The starting design is a 63-residue minibinder that lays its first strand alongside a strand of its target, eukaryotic holocytochrome c-type synthase. All structures and binding effects described here are computed, not measured.

Target sequence: MDVVSNAAASSSNLNTQRQRSSIPIAASQLPQHQQDGADVWMYPSEQQFYNAMKRKGWDPAEPDMQRVVAIHNTVNERAWRHVLAWEALHAADCGQPPRLVRFQGRPSDFSPKARLLNMLGFKLPFDRHDWIVDRCGREVRYVIDFYSGAPQPGVPASMHLDVRPALDSLQAVWDRLRMQAGWVASGRWKDE

Starting binder sequence: MLTEEQIDEIIDHLRERHGLLDASLEYVREALEDADEDDYFGFALVDKDGNTVPVYVYVGYLQ

A model of the two together, with the target as the first chain:
């Protein structure tokens, strides 16, 4: 998708308005204190999403586009909520809200965890994102694996997200250990 | 992995279209060194007026 791609071919039946996310922006080229805290990432419009799918060789139906965009936006909001849960481990050390600096879709590059799970018989994810999050001026990389849920009668297909800090640092290893210990101590693992 | 020529094409495209600071273009260049041809990005960049601009790059889509 291109920031200026709204000039691409359009359809009169698709919405061109973009929805605001809940995900705050941070530009890496500015010090934290010089950034406008009101800016958020904008989701693509129906028209932009449709055009991007067509460029990838897909033939989406225009009447489906409202639902497709709504699912996309909902999934990204869920992913951000998972990131916030991880960032809460650092609330004592960082009094600023986390912000998203950039993301990278890696559809052909499976994460090490996804590869291991696949060797154990689980399906591969259909997409992978890396999100770079600003934590008080420090960039933290998150890995997100997107898995399809099984369809059920009367229920739209679900999507399972696996969101975690990448193991780039000892802090990330420690965060994973702390989150795991909290999950065990809470007893939530018994419900799963 | 992208070639240096492919990265240069992306950077030149962004320079033409967005009025970005050189620091923003260097930030994009650094991120692209780790990219495959079917990767895509959203960047939060700074333009020459000091505004934060979200920029999306689909690597395999560039001419």
């Amino acid at each position: 998708m291109d920031v200026v791609s709204n000039a691409a071919a359009s359809s009169s039946n698709l919405n061109t308005q973009r929805q605001r996310s809940s995900i705050p922006i941070a530009a890496s080229q500015l010090p934290q204190h010089q950034q406008d805290g009101a800016d958020v990432w904008m989701y693509p419009s129906e028209q932009q999403f449709y055009n991007a799918m067509k460029r990838k060789g897909w033939d989406p139906a225009e009447p489906d586009m409202q639902r497709v965009v709504a699912i996309h936006n909902t999934v990204n909001e869920r992913a951000w909520r998972h990131v916030l849960a991880w960032e809460a481990l650092h609330a004592a050390d960082c009094g600023q809200p986390p912000r998203l600096v950039r993301f990278q879709g890696r559809p052909s590059d499976f994460s090490p965890k996804a590869r291991l799970l696949n060797m154990l018989g689980f399906k591969l994810p259909f997409d992978r994102h890396d999100w770079i999050v600003d934590r008080c001026g420090r960039e933290v990389r998150y890995v997100i694996d997107f898995y399809s849920g099984a369809p059920q009668p009367g229920v739209p297909a679900s999507m399972h997200l696996d969101v975690r800090p990448a193991l780039d640092s000892l802090q990330a290893v420690w965060d994973r250990l702390r989150m795991q210990a909290g999950w065990v101590a809470s007893g939530r693992w018994k419900d799963e | 992995m992208l070639t240096e020529e492919q990265i240069d094409e992306i950077i030149d495209h962004l320079r033409e279209r967005h009025g970005l600071l050189d620091a923003s273009l260097e930030y994009v260049r650094e991120a692209l060194e780790d990219a495959d041809e079917d990767d895509y990005f959203g960047f939060a960049l700074v333009d020459k007026d000091g505004n934060t601009v979200p920029v999306y790059v689909y690597v395999g889509y560039l001419q």

Binder Tyr40, Gly42 and Ala44 form backbone hydrogen bonds with target Gly105, Phe103 and Val101, respectively. The binder's second helix reaches target Arg102, and its second strand covers target Trp41. This design is the current lead until a variant surpasses it, and every mutation is in the binder.

Problem: How does Tyr27Phe + Gly42Ala + Ala44Pro fare?

Solution: Predicted binding is greatly reduced, with no reliable pose. Phe27 lacks the hydroxyl for hydrogen bonding to target Arg102, and Pro44 has no backbone NH to offer target Val101. Ala42 also adds bulk to the paired strand, so any of the three could be responsible.

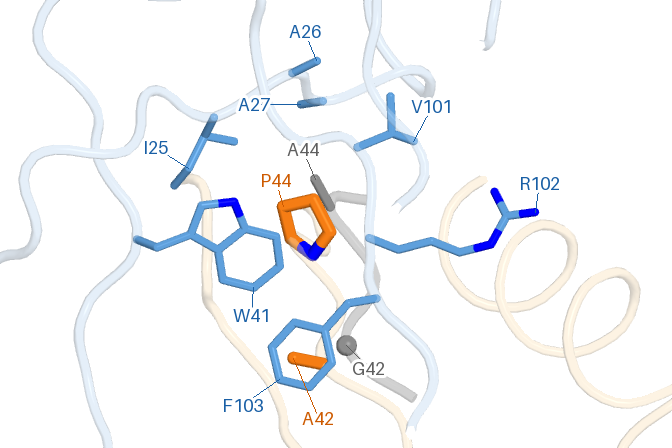
Ala44Pro and Gly42Ala near target Val101 and Phe103, with old side chains gray, new ones orange and target residues blue. Throughout, dashed lines are the polar contacts of just the one model drawn; the text goes by what most predictions agree on, which may be fewer bonds.

Problem: What follows from Ala31Ser + Phe43Glu + Pro54Ala?

Solution: A large predicted loss follows, and the binder's placement becomes uncertain. Binder Phe43 lies against target Arg102, and binder Pro54 against target Trp41. Glutamate complements arginine's charge but may be a poor substitute for a broad ring.

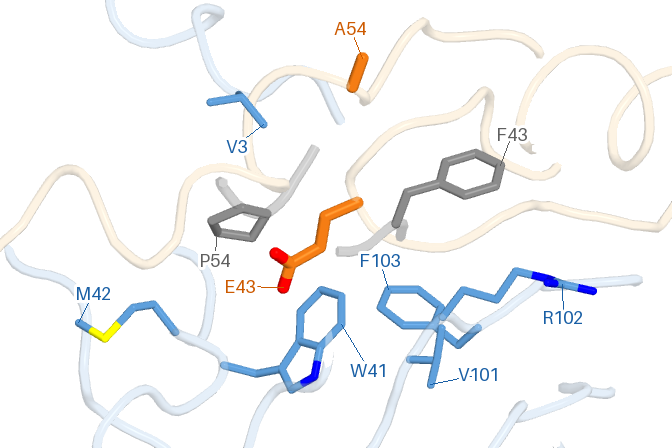
Phe43Glu and Pro54Ala, overlaid on the earlier pose near target Arg102 and Trp41.

Problem: How does Ser24Phe + Asp39Glu + Leu45Asn compare?

Solution: It is far inferior by the score and cannot be placed reliably. Binder Ser24 and Leu45 only graze target Gln29, whereas binder loop residue Asp39 hydrogen-bonds to target Gln104. A longer acid might miss that bond, though the cause is unresolved.

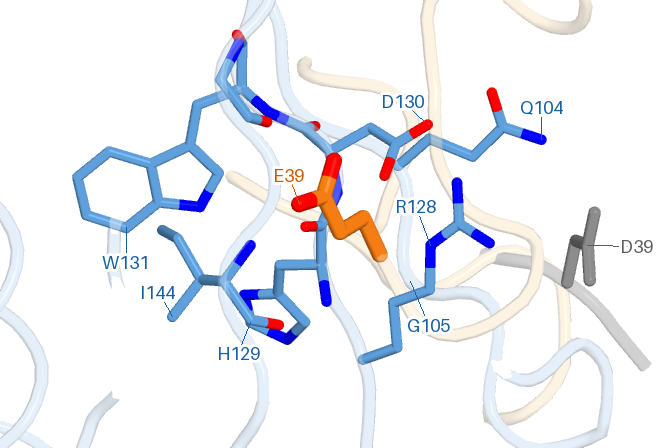
Asp39Glu, overlaid on the earlier pose near target Gln104 and Gly105.

Problem: What does Ala35Val + Gly42Tyr + Phe43Tyr do?

Solution: Predicted binding falls sharply, leaving no convincing complex. Binder Ala35 is peripheral, but the other mutations alter the paired strand opposite target Phe103 and Arg102. A ring in place of glycine may crowd the strands apart.

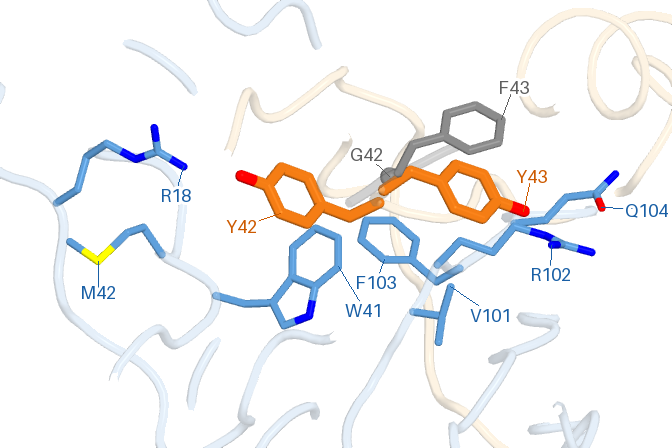
Gly42Tyr and Phe43Tyr, overlaid on the earlier pose near target Arg102 and Phe103.

Problem: What is the effect of Ala44Pro + Val46Pro + Thr52Ile?

Solution: The predicted loss is large. Binder Pro44 touches target Ile25, Trp41, Val101 and Arg102 but loses the backbone bond to Val101. Binder Pro46 keeps target Leu30 and loses Gln29, while binder Ile52 meets target Ile25. Added packing apparently cannot make up for interrupted strand pairing.

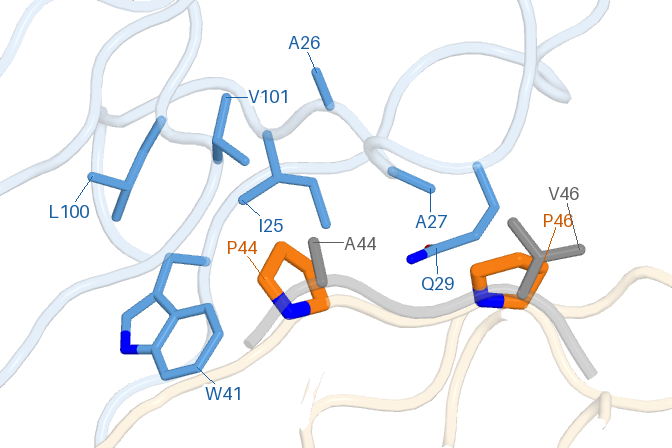
Ala44Pro and Val46Pro beside target Ile25, Gln29 and Val101.

Problem: Where does Ser24Ile + Asp34Phe + Phe43His rank?

Solution: It is much inferior by the score, without a dependable pose. Phe34 cannot keep the helix's salt bridge to target Arg106, and His43 offers target Arg102 a smaller, more polar ring. Their effects cannot be separated from that of Ser24Ile.

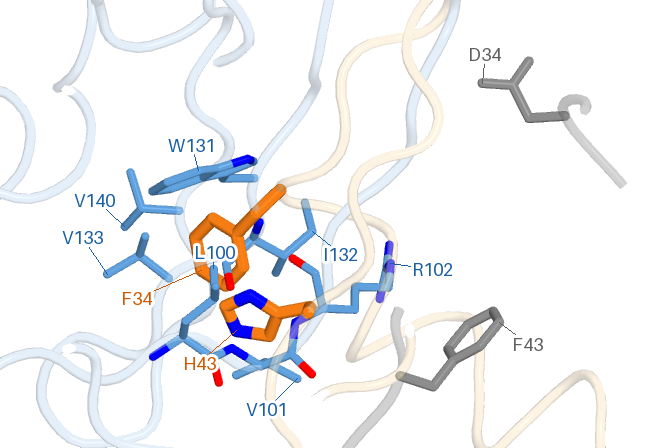
Asp34Phe and Phe43His, overlaid on the earlier pose near target Val101 and Arg102.

Problem: What happens with Ser24His + Gly42Leu + Tyr56Trp?

Solution: Predicted binding is heavily reduced, and the pose is unresolved. In the current lead, Tyr56 rests on target Trp41 and Phe103 and hydrogen-bonds to target Arg18 and the Met42 backbone. Tryptophan may not fit those partners, and Leu42 may crowd the paired strands.

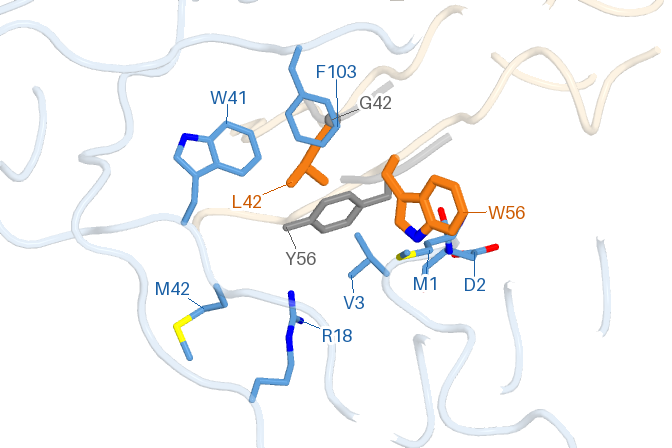
Tyr56Trp and Gly42Leu, overlaid on the earlier pose near target Arg18, Trp41 and Phe103.

Problem: How does Thr52Leu + Pro54Met + Leu62Ile fare?

Solution: Predicted binding is improved, and this becomes the current lead. On the binder's second strand, Leu52 settles against target Ile25, Ala26, Ala27 and Asp39, a loop that threonine only brushes. Binder Met54 keeps contact with target Trp41, and binder Ile62 has no lasting partner. Fuller nonpolar packing plausibly outweighs the loss of the salt bridge to target Arg106.

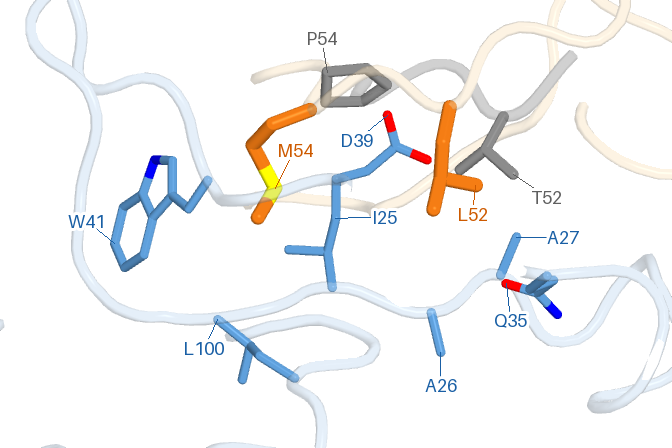
Thr52Leu and Pro54Met beside target Ile25, Ala26, Ala27 and Trp41.

Problem: What follows from Ala44Leu + Leu45Tyr + Met54Leu?

Solution: There is a large predicted loss and no trustworthy pose. Binder Ala44 sits against target Ile25 and Val101, where leucine may be too long. The changes beside target Gln29 and Trp41, at binder positions 45 and 54, could also contribute.

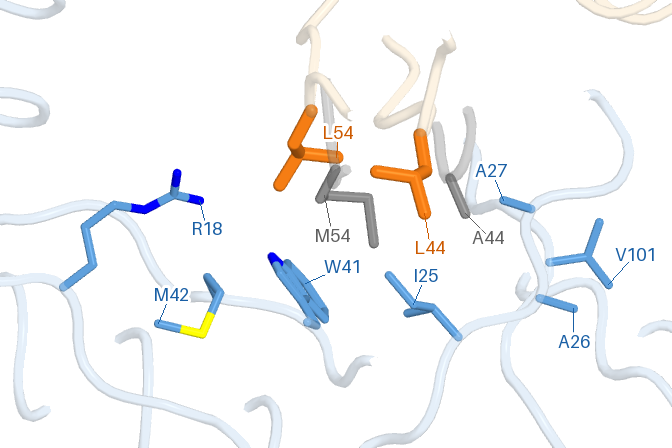
Ala44Leu and Met54Leu near target Ile25, Trp41 and Val101.

Problem: What does Ala23Tyr + Tyr27Ile + Leu45Ile do?

Solution: Predicted binding is reduced. Binder Tyr23 still meets target Gln29, and binder Ile45 stays marginal. On the helix, Ile27 gives up both packing and hydrogen bonding with target Arg102, suggesting that tyrosine's ring and hydroxyl suit that arginine.

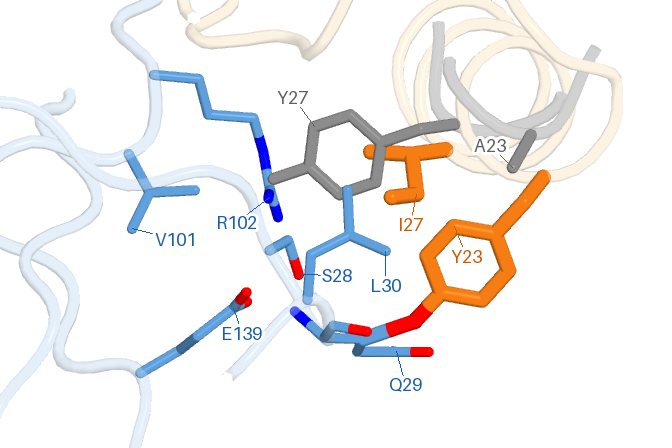
Tyr27Ile and Ala23Tyr beside target Ser28, Gln29 and Arg102.

Problem: How does Phe41Val + Leu45Met + Ile62Trp compare?

Solution: It is far inferior by the score. Binder Val41 still touches target Gln104, while binder Met45 and Trp62 remain peripheral. Losing an aromatic face against the glutamine may matter, but the contacts do not explain so large a drop.

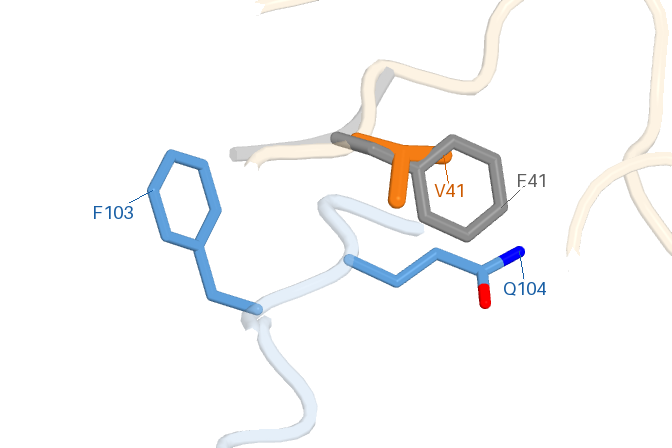
Phe41Val beside target Phe103 and Gln104.

Problem: What is the effect of Glu33Arg + Leu52Gln + Val59Pro?

Solution: Predicted binding is essentially unchanged, so the current lead stays. Binder Gln52 trades packing against target Ile25 and Ala26 for hydrogen bonds to target Asp39 and the Ala27 backbone. The other mutated residues have no steady partners, and the salt bridge to target Arg106 returns. Polar contacts seem to offset the lost packing.

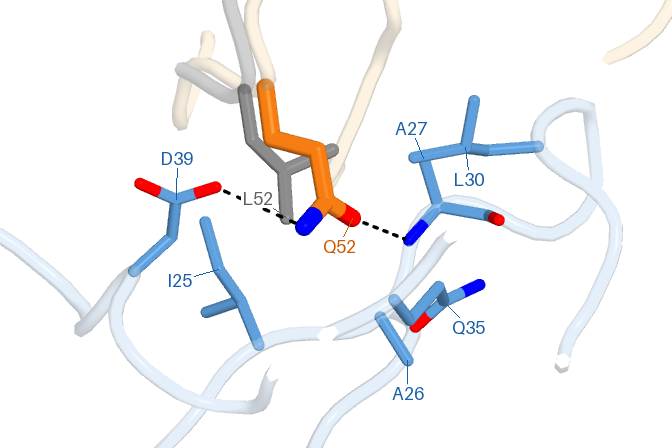
Leu52Gln beside target Ala27, Leu30 and Asp39.

Problem: Where does Arg17Lys + Val59Pro + Gly60Lys rank?

Solution: It is superior by the score and becomes the current lead. None of these residues, in the first helix and the terminal loop, holds onto the target. Binder Tyr27 gains a hydrogen bond to target Glu139 while binder Tyr56 loses packing with target Trp41, so the contacts give no clear explanation.

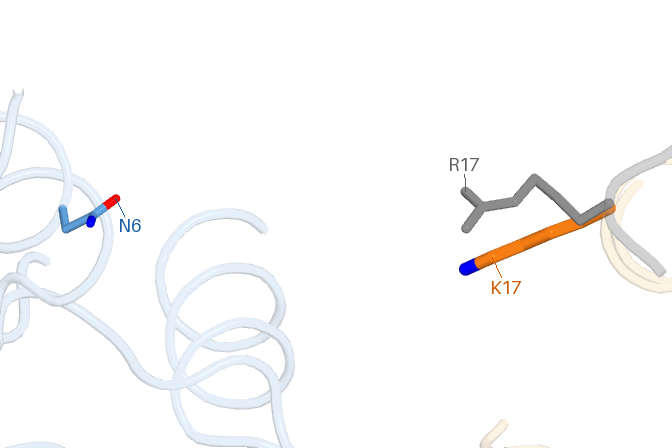
Arg17Lys shown with target Asn6.

Problem: What happens with Asp38Phe + Ala44Gln + Tyr61Glu?

Solution: The result is a predicted loss. Binder Phe38 loses the hydrogen bond to target Ser108, and binder position 61 shifts from target Lys56 to Arg55. Binder Gln44 keeps its backbone bond and contacts target Ile25, Ala26 and Ala27, but binder Leu52 loses the first two, perhaps through competition for space.

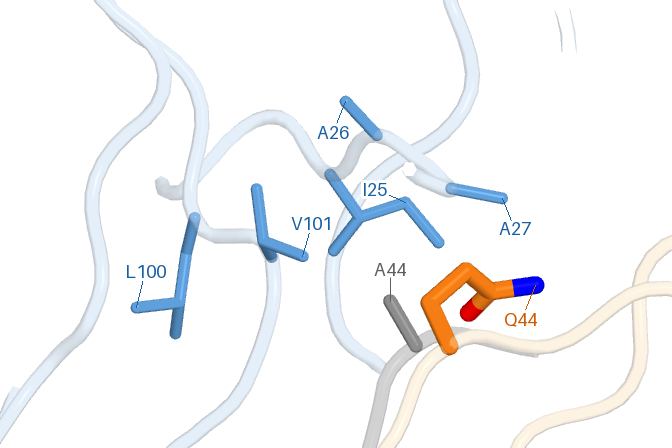
Ala44Gln beside target Ile25, Ala26, Ala27 and Val101.

Problem: What does Glu30Gln + Ala31Val + Ala44Val do?

Solution: It brings a predicted gain and becomes the current lead. Binder Val44 keeps its pairing with target Val101, extends its packing to target Ala26 and Ala27, and adds a backbone hydrogen bond to target Gln29. In the binder's helix, Val31 now rests against target Arg102, while Gln30 has no steady partner. The compact valines probably fill space that alanine leaves open, though neither is tested alone.

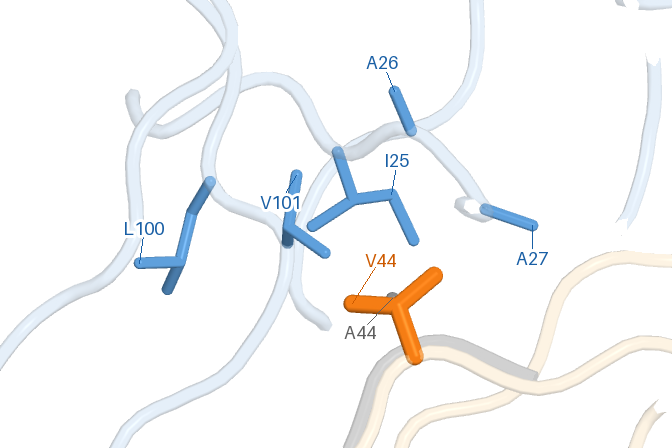
Ala44Val beside target Ile25, Ala26, Ala27 and Val101.

Problem: How does Asp39Tyr + Tyr56Phe + Tyr58Phe fare?

Solution: Predicted binding drops steeply, and no reliable pose emerges. Binder Asp39 and Tyr56 hydrogen-bond to target Gln104 and Trp41, respectively, and binder Tyr58 lies against target Lys56. Removing the carboxylate and hydroxyls may cost useful polar interactions.

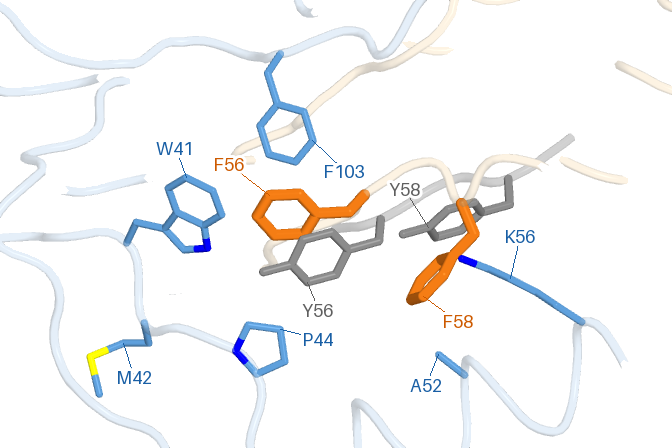
Tyr56Phe and Tyr58Phe, overlaid on the earlier pose near target Trp41, Pro44 and Lys56.

Problem: What follows from Asp38Gly + Phe41Met + Val44Asp?

Solution: Predicted binding is greatly reduced. Binder Asp44 keeps the backbone bond but loses target Ala26 and Ala27, and its charge probably suits nonpolar target Ile25 and Val101 poorly. Binder Gly38 also drops the bond to target Ser108, while binder Met41 still meets target Gln104.

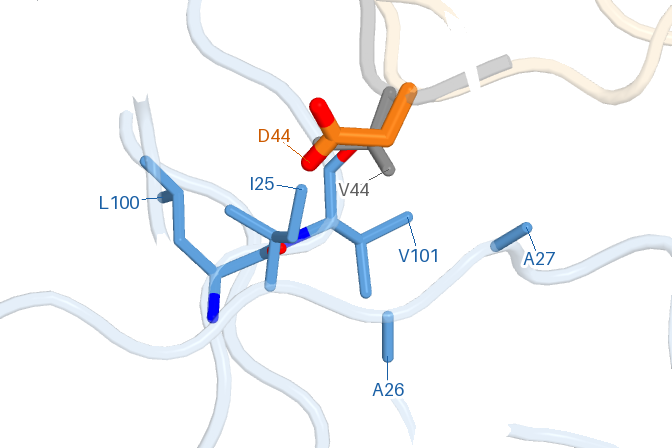
Val44Asp beside target Ile25, Ala27 and Val101.

Problem: How does Asp39Thr + Phe41Lys + Val46His compare?

Solution: It is far inferior by the score, with its placement uncertain. Binder Asp39 and Phe41 contact target Gln104, and binder Val46 contacts target Leu30. Removing an acid beside target Arg106 and adding a lysine nearby may be unfavorable, as may a polar ring against leucine.

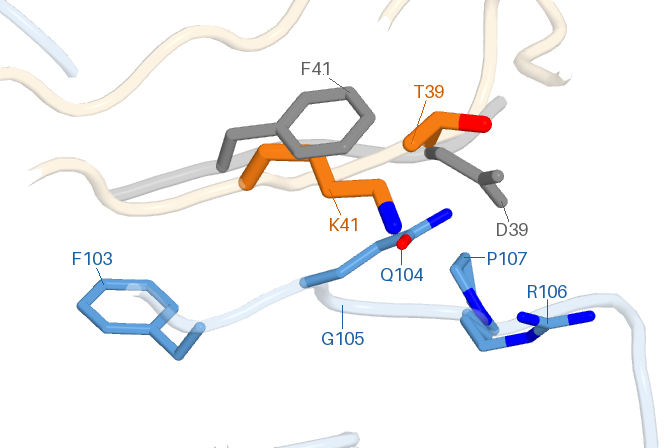
Asp39Thr and Phe41Lys, overlaid on the earlier pose near target Gln104 and Arg106.

The best design overall carries Arg17Lys + Glu30Gln + Ala31Val + Ala44Val + Thr52Leu + Pro54Met + Val59Pro + Gly60Lys + Leu62Ile. Its predicted binding is greatly improved over the start, and its interface is modelled with confidence.

Final binder sequence: MLTEEQIDEIIDHLREKHGLLDASLEYVRQVLEDADEDDYFGFVLVDKDGNLVMVYVYPKYIQ

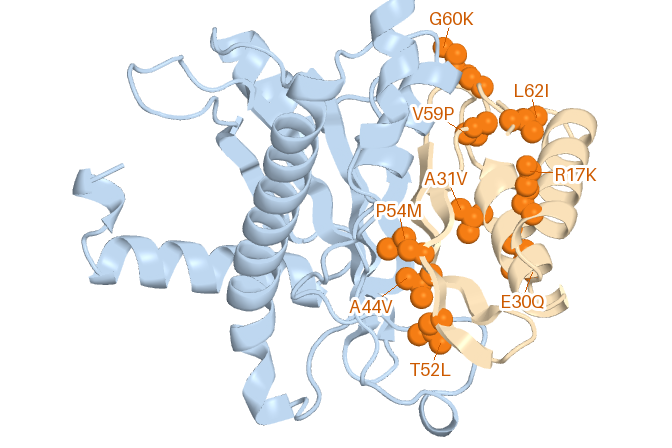
The final complex, with the target pale blue, the binder pale orange and side chains that differ from the start as orange spheres.

The predictions favor a binder whose positions 40, 42 and 44 pair with the target's strand, although preferences at single positions are inferred from grouped mutations. Along that strand they favor Tyr40 hydrogen-bonding to target Asp127 and His129, phenylalanines at 41 and 43 against target Gln104 and Arg102, glycine at 42, and compact, nonpolar valines at 44 and 46.

Around it, they favor binder Tyr27 and Val31 against target Arg102, and binder Asp38 and Asp39 bonding to target Ser108 and Gln104. Binder Met54 and Tyr56 cover target Trp41 and Phe103, while binder position 52 appears to accept leucine or glutamine against the target's loop. The predictions disfavor variants that put proline in the paired strand, any larger residue at 42, or a long or charged side chain at 44, and those that strip the hydrogen-bonding groups from binder positions 27, 38, 39 or 56.